# Binding the strands and aromatic surface of a methyltransferase domain

The surface covered by this binder combines exposed β-strands, a hydrophobic patch beside them and a neighbouring region rich in aromatic side chains. It belongs to a methyltransferase type 11 domain-containing protein from Pentapetalae.

Target sequence: MPHHQVRYIHTPLSISDDELVTLLGGENSVDLVTVAQAVHWFDLPSFYALVSRLLRKPGGMLAVWCYNDIIVSPTFDPIMKRFHDSTLPYWNPNVQLVFDGYRKLSFPFESVGIGSEGKPQPLDIPKELSLDGFLGMLRSWSAVITAKDQGVDLLSEGVVKEFESAWGGSKLVRSVVYKAFMLAGKVKM

The starting minibinder, 66 residues long: MDVLERVLKLVKRDEKTIVMFTPKKDGDGSFDIQVVPRRKGDDDDDDDDEVLIKLLSAFLFFFFFF

Backbone model:
Amino acid sequence: MPHHQVRYIHTPLSISDDELVTLLGGENSVDLVTVAQAVHWFDLPSFYALVSRLLRKPGGMLAVWCYNDIIVSPTFDPIMKRFHDSTLPYWNPNVQLVFDGYRKLSFPFESVGIGSEGKPQPLDIPKELSLDGFLGMLRSWSAVITAKDQGVDLLSEGVVKEFESAWGGSKLVRSVVYKAFMLAGKVKM
Amino acid sequence: MDVLERVLKLVKRDEKTIVMFTPKKDGDGSFDIQVVPRRKGDDDDDDDDEVLIKLLSAFLFFFFFF
């Protein structure tokens, strides 16, 4: 991955849209904005306004994408579903957009045949994953962190042992499929 | 990753300034930014697209606030 030309910019919390536009090369300077796993956290009207200023006109594009399910195996997947159900009390309401597969996400961009408002494009993402990688993913979930901050360890020793048994060993690498979805569109004039 | 490749082909091939917005913290609405500027004036478009696809796909799994 590491492209040494990738610039990593940590923005101050108080940065204005005008400052961001200047920092990122000015109005109409960006060919593609992407947002992975994250757009549901943003103030969408404000974010879309910022993106519309940044994107080159005509033809600049926004692509937002996320996944909301992982397919491992017929014996593992019911265990994962039960775990997911146990997390439900701990999610921020914003995550409902993800559970709905972005079908309710406002997306005021011109369709290019890769989804449109109300009709996200599904895509399957194969990945090679160990149980340790899978558990690392679950530990990063905001609901799991929130539960732990409230004194509830959703990934208890018993739950982890159940996952490990169904996976077939903590070092076993499996081919899994993430069920993802994307909306991509061109900035409107 | 056929879908992401389709996105990259719809963007002008010679002018690929890509900006990625990633969450800064657990759901407080703030974000960090990654900029992939257009490479030098010389043209290695096929290699750049393959590298870009891998980079963008990796962000799905590194910036995870689900």

The binder's first strand pairs with the target backbone from Asp31 to Thr34, and its second pairs with target Arg7 and Ile9. Its first helix lies against target Leu32, Ile114 and Met182, while its second helix and phenylalanine-rich tail reach target Trp65, Tyr67 and Trp141.

All structures and effects described here come from computation, not from experiment. Each design is made from the baseline, the best design so far, and compared with it. Mutations are carried forward only where stated.

## The paired strands and nearby loops

K24M changes a binder loop lysine that hydrogen-bonds to the backbone of target Thr11. The design is predicted to bind more weakly. Methionine rests against target His10 but cannot donate that hydrogen bond, and the new nonpolar contact is probably a poor substitute.

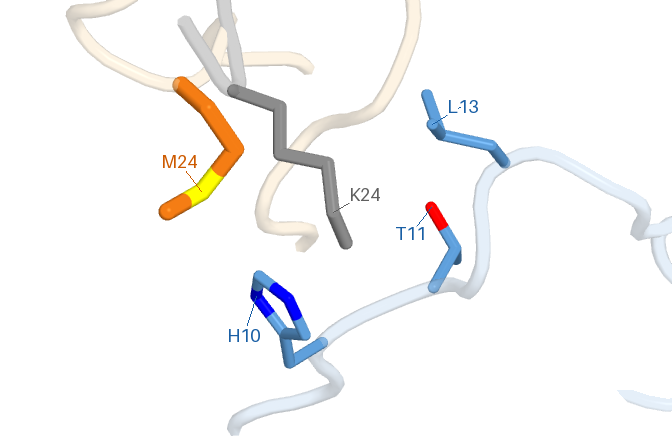
K24M, with the old side chain in gray, the new one in orange, and target His10, Thr11 and Leu13 in blue. Only one of the repeated predictions is pictured each time, with dashes for its possible hydrogen bonds; the discussion ignores those that don't recur across predictions.

V35W enlarges a valine in the binder's second strand whose backbone pairs with target Arg7. It comes out behind in the prediction. The pairing survives and tryptophan meets target Arg7, Ile9 and Leu24, but binder Asp32 loses its hydrogen bond to target Thr11. The bulky ring may disturb the fit further along the strand.

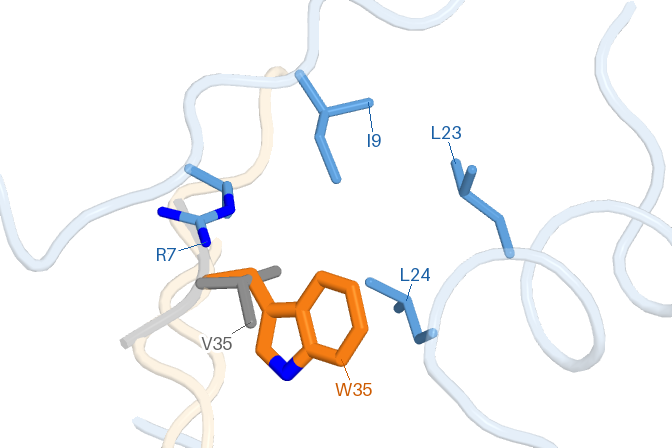
V35W beside target Arg7, Ile9 and Leu24.

M1I/G27W alters binder Met1, which lies against target Trp65 and Ile125, and binder Gly27, a loop residue that grazes target Trp41. The pair is predicted to impair binding. Tryptophan settles against target Trp41 and Phe42, while isoleucine finds no lasting partner and binder Leu4 also leaves target Trp65. The losses at the amino terminus may outweigh the gain, though neither mutation is tested alone.

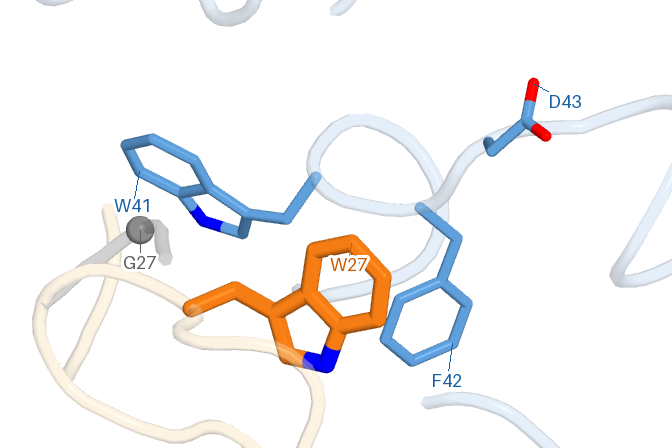
G27W near target Trp41, Phe42 and Asp43.

F21I replaces a ring on the binder's first strand that sits among target Val33, Phe42, Phe47, Leu50 and Leu54. Predicted binding is weaker. Isoleucine keeps both phenylalanine contacts and adds backbone pairing with target Ala36, but no longer reaches the leucines. This hydrophobic pocket seems to need the larger side chain to fill it.

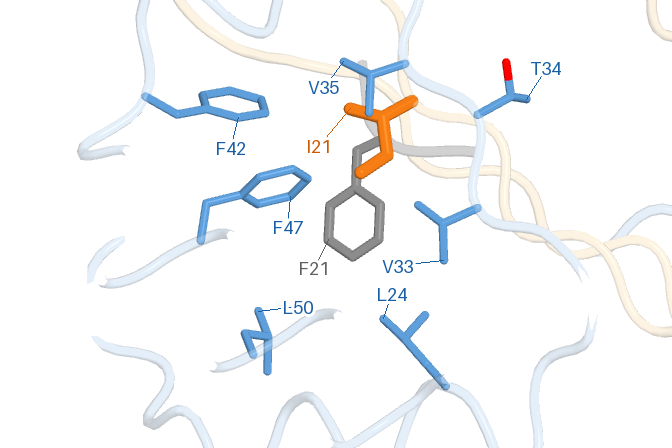
F21I among target Val33, Phe42, Phe47 and Leu50.

V11N puts an amide just after the binder's first helix, where valine touches target Asp31 and Leu32. The design falls behind the baseline in the prediction. Asparagine hydrogen-bonds to target Arg56 and the backbone of target Asp31, but gives up the leucine contact. A polar group must shed water to enter an interface, and these bonds may not repay that cost.

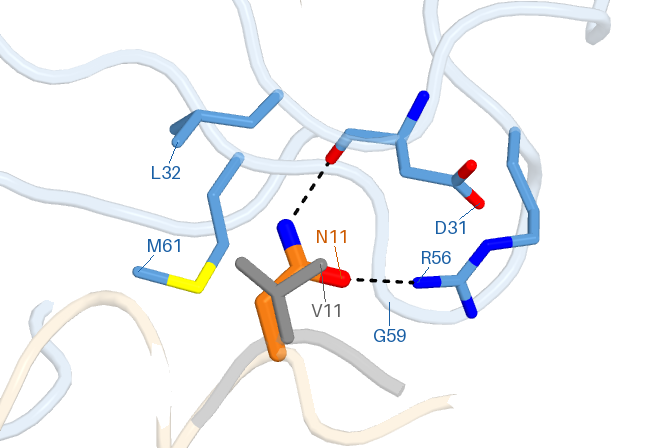
V11N with target Asp31, Leu32, Arg56 and Met61.

V35D returns to the binder valine paired with target Arg7, this time introducing a negative charge. It is predicted to bind more weakly, although the pairing holds and aspartate forms a salt bridge with that arginine. Valine favors the strand conformation more than either aspartate or tryptophan does, which could explain both results at this position.

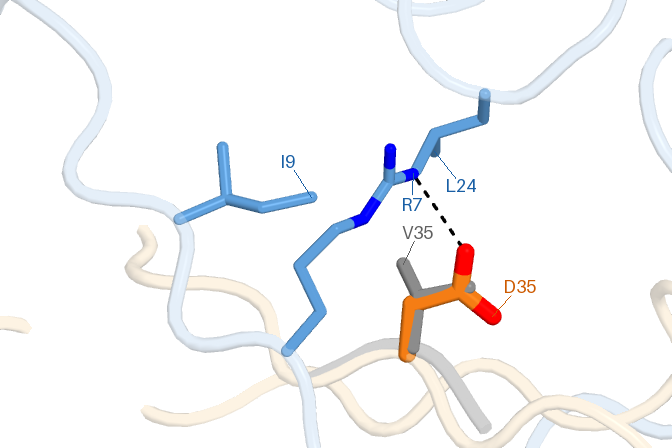
V35D next to target Arg7, Ile9 and Leu24.

## The helices and their surroundings

L10W/F64Q changes Leu10 in the binder's first helix, which touches target Met61 and Val112, and Phe64 in its tail, which touches target Gln37, Tyr67, Met137 and Trp141. Together they are predicted to impair binding. Tryptophan keeps leucine's partners, whereas glutamine exchanges the ring's partners for a hydrogen bond to the backbone of target Ser140. Lost hydrophobic burial is a plausible cause, but the two effects cannot be separated.

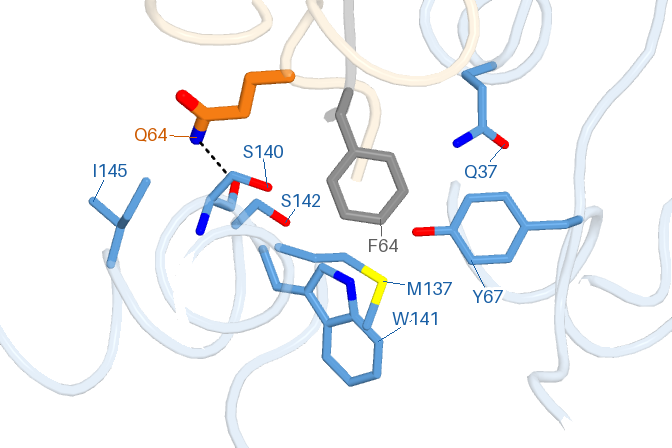
F64Q with target Gln37, Tyr67, Met137, Ser140 and Trp141.

L60I swaps a leucine in the binder's second helix for its isomer, at a site bordered by target Gln37, Trp65, Cys66 and Tyr67. The prediction puts this design behind. Of those target residues, isoleucine keeps only Trp65, while picking up Ile125. Branching closer to the backbone probably fits this site less well, and it is also less favorable in a helix.

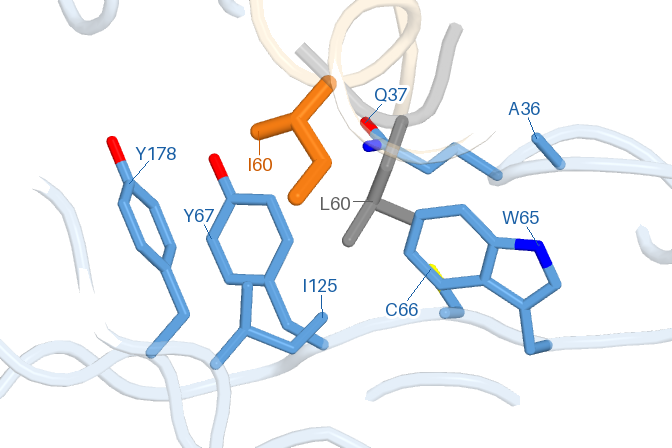
L60I among target Gln37, Trp65, Tyr67 and Ile125.

V7M/D32F replaces Val7 in the binder's first helix, which contacts target Leu32 and Ile114, and Asp32 in its second strand, which hydrogen-bonds to target His10 and Thr11. The design is predicted to bind more weakly. Methionine shifts to target Met182, and phenylalanine leans on target His10 without the hydrogen bonds. Either the altered helix contact or the lost polar bonds could be responsible.

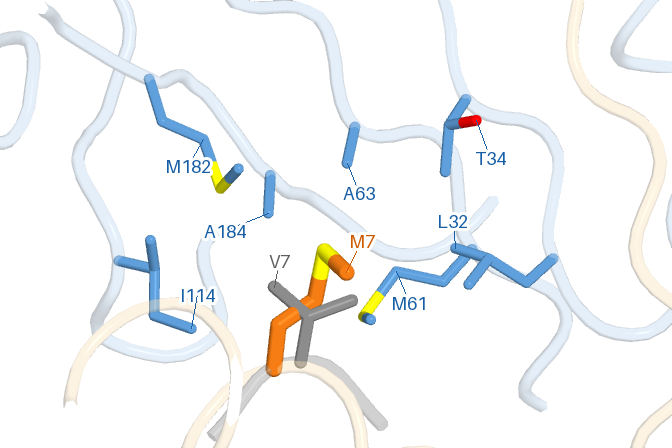
V7M near target Leu32, Ile114 and Met182.

R6I/G29F changes Arg6 in the binder's first helix, which hydrogen-bonds to the backbone of target Gly113 and lies along target Ile114. It also changes binder Gly29, a loop residue brushing target Trp41 and Phe42. This design comes out far behind in the prediction. No reliable bound arrangement emerges, so there are no new contacts to interpret. Losing the arginine's bond or the glycine's flexibility might each contribute.

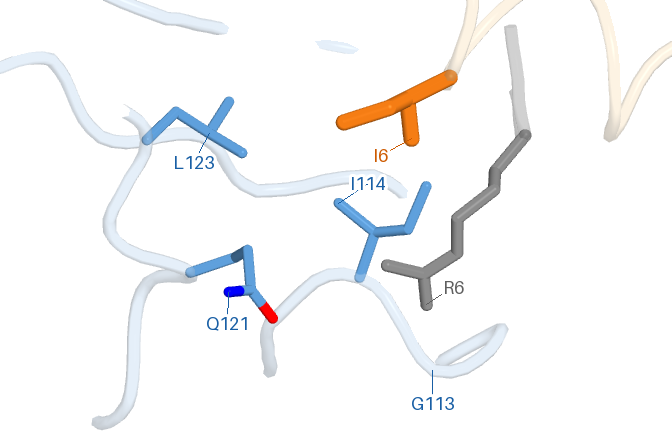
R6I with target Gly113, Ile114, Gln121 and Leu123.

## Along the strands and the first helix

P37K replaces a proline in the binder's second strand that only skims target Gln5. Predicted binding is about the same, and the baseline stays. Unlike proline, lysine has a backbone NH, and it pairs with that glutamine. Losses elsewhere, including the bond from binder Asp32 to target Thr11, may offset the gain.

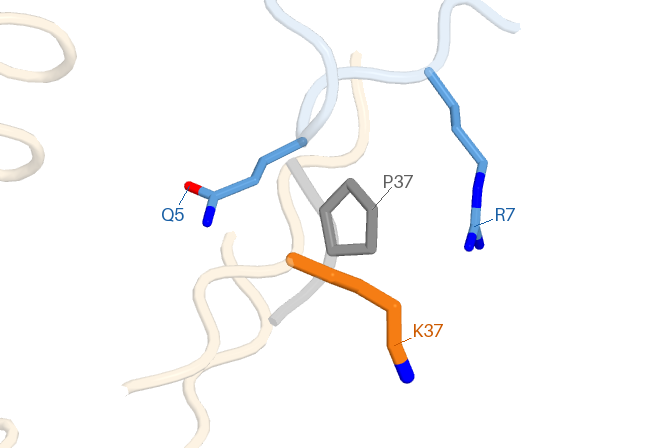
P37K beside target Gln5 and Arg7.

V11I/M20N alters binder Val11, which touches target Asp31 and Leu32, and binder Met20, a first-strand residue in marginal contact with target Thr34. The design is predicted to bind more tightly and becomes the baseline. Isoleucine keeps valine's partners, including the leucine that V11N gives up, and binder Asn20 hydrogen-bonds to target Thr34. A larger nonpolar side chain and a polar bond beside the paired backbone could both help, so neither takes sole credit.

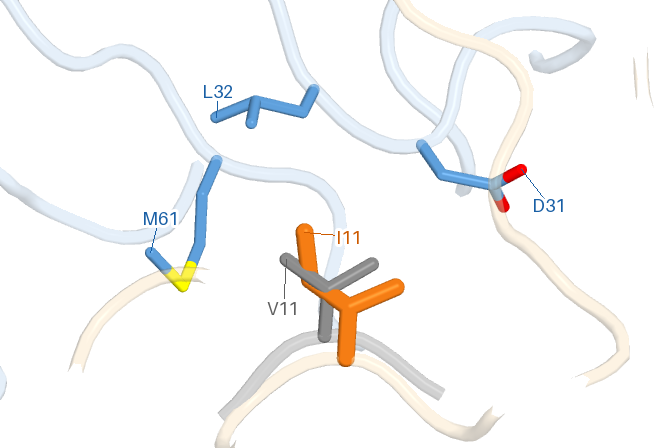
V11I against target Asp31, Leu32 and Met61.

R6L/P23D replaces binder Arg6, with its contacts to target Gly113 and Ile114, and binder Pro23, a first-strand residue resting on target Ala38. It is predicted to bind far more weakly. Leucine retains target Ile114 but loses the hydrogen bond, and aspartate brings a charge against target Trp41. Both designs lacking binder Arg6 fare very poorly, which suggests that it matters, although each carries a second mutation.

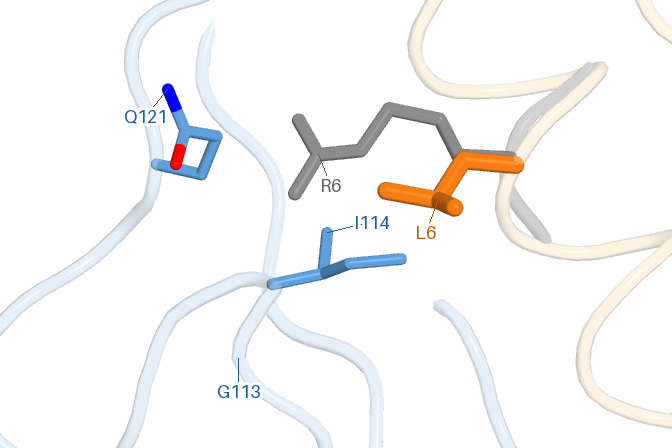
R6L near target Gly113, Ile114 and Gln121.

## The aromatic region and the target's amino terminus

F66Y adds a hydroxyl to the binder's terminal residue, which sits among target Tyr67, Trp91, Val98 and Trp141 and pairs with the backbone of target Ser142. The prediction is essentially unchanged, so the mutation is not kept. Tyrosine preserves these contacts and also reaches target Asn68. The ring common to both residues probably does most of the work.

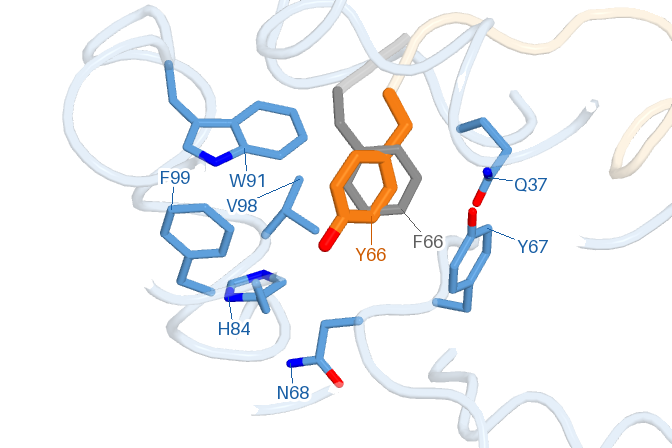
F66Y among target Tyr67, Asn68, Trp91 and Val98.

R38A/L60F changes Arg38 in the binder's second strand, which forms a salt bridge with target Asp31, and binder Leu60, which in this baseline touches target Gln37, Trp65 and Ile125. The pair comes out ahead in the prediction and is carried forward. Alanine makes no stable contact. Phenylalanine keeps a backbone hydrogen bond to target Gln37 and lies against target Trp65, Tyr67 and Ile125. A ring may suit this aromatic site better than leucine or isoleucine, but removing the arginine could also contribute.

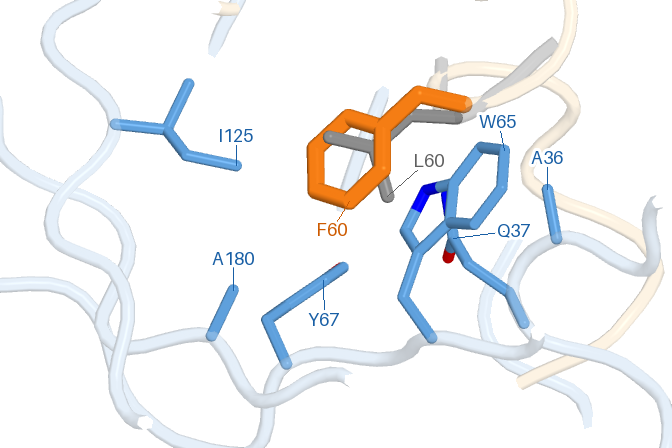
L60F with target Gln37, Trp65, Tyr67 and Ile125.

E15D/F62Y makes conservative changes in the binder's first strand and second helix, where Glu15 hardly reaches target Asp31 and Phe62 grazes target Gln37. The design is level with the baseline in the prediction and is not retained. Aspartate remains peripheral, and tyrosine meets target Met1. Both positions seem too near the rim for such small changes to matter.

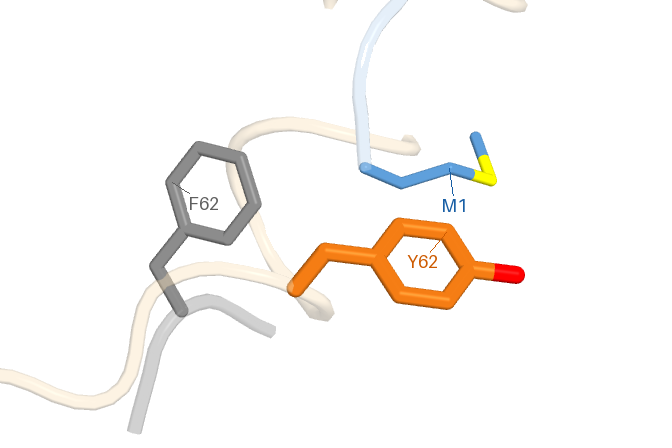
F62Y beside target Met1.

P37K is now made on the baseline carrying V11I/M20N/R38A/L60F, where the proline still makes only glancing contact with target Gln5. Here it is predicted to improve binding, and it is kept. Lysine again pairs with that glutamine's backbone, and binder Val36 meets target Val6. Both contacts also appear in the earlier P37K design, so they do not explain the difference. The value of extending the pairing apparently depends on the rest of the binder.

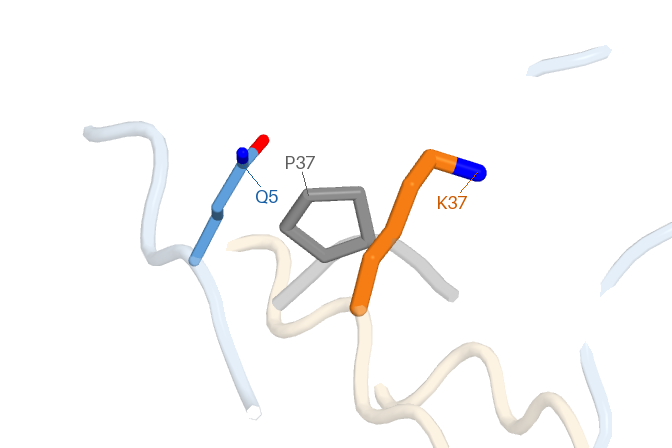
P37K next to target Gln5.

G41V/F65G alters binder Gly41, a loop residue lightly touching target His3, and binder Phe65, whose backbone hydrogen-bonds to target Trp41. The design is predicted to bind more weakly. Valine reaches target Met1 and Pro2, the new glycine bonds to target Ser140 instead, and binder Met1 loses target Trp65. A more flexible tail or a more constrained loop could account for the result.

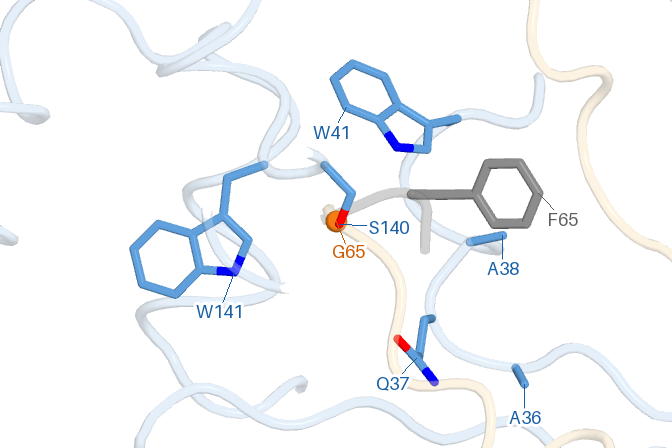
F65G near target Trp41, Ser140 and Trp141.

## The interface as a whole

The best design carries V11I/M20N/P37K/R38A/L60F. It is predicted to bind far more tightly than the starting design, and its interface is modelled with confidence.

Its sequence: MDVLERVLKLIKRDEKTIVNFTPKKDGDGSFDIQVVKARKGDDDDDDDDEVLIKLLSAFFFFFFFF

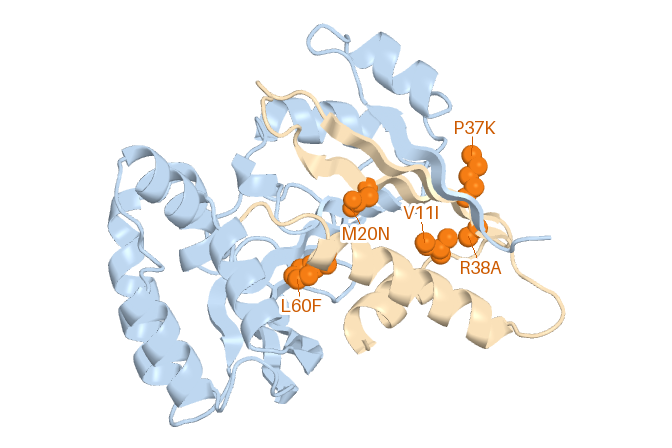
The whole complex, with the target in pale blue, the binder in pale orange and the side chains that differ from the start as orange spheres.

The predictions favor a binder that pairs its backbone with both exposed target strands. On the binder, that means a good strand former such as Val35 and, once the other retained mutations are present, lysine in place of proline at position 37. Large rings suit binder position 21, in the pocket around target Phe47, and position 60, beside target Trp65 and Tyr67. Either phenylalanine or tyrosine serves at binder position 66, and position 11 favors a branched nonpolar residue.

Around these anchors, the favored binder keeps hydrogen bonds from its Arg6, Asn20, Lys24 and Asp32, though only Lys24 is tested alone. The predictions argue against shrinking binder Phe21, placing isoleucine at position 60, making position 11 polar, or putting tryptophan or aspartate at position 35. Less directly, they discourage removing binder Arg6 or the rings of the tail. They favor new contacts that leave the strand pairing and hydrophobic fit intact.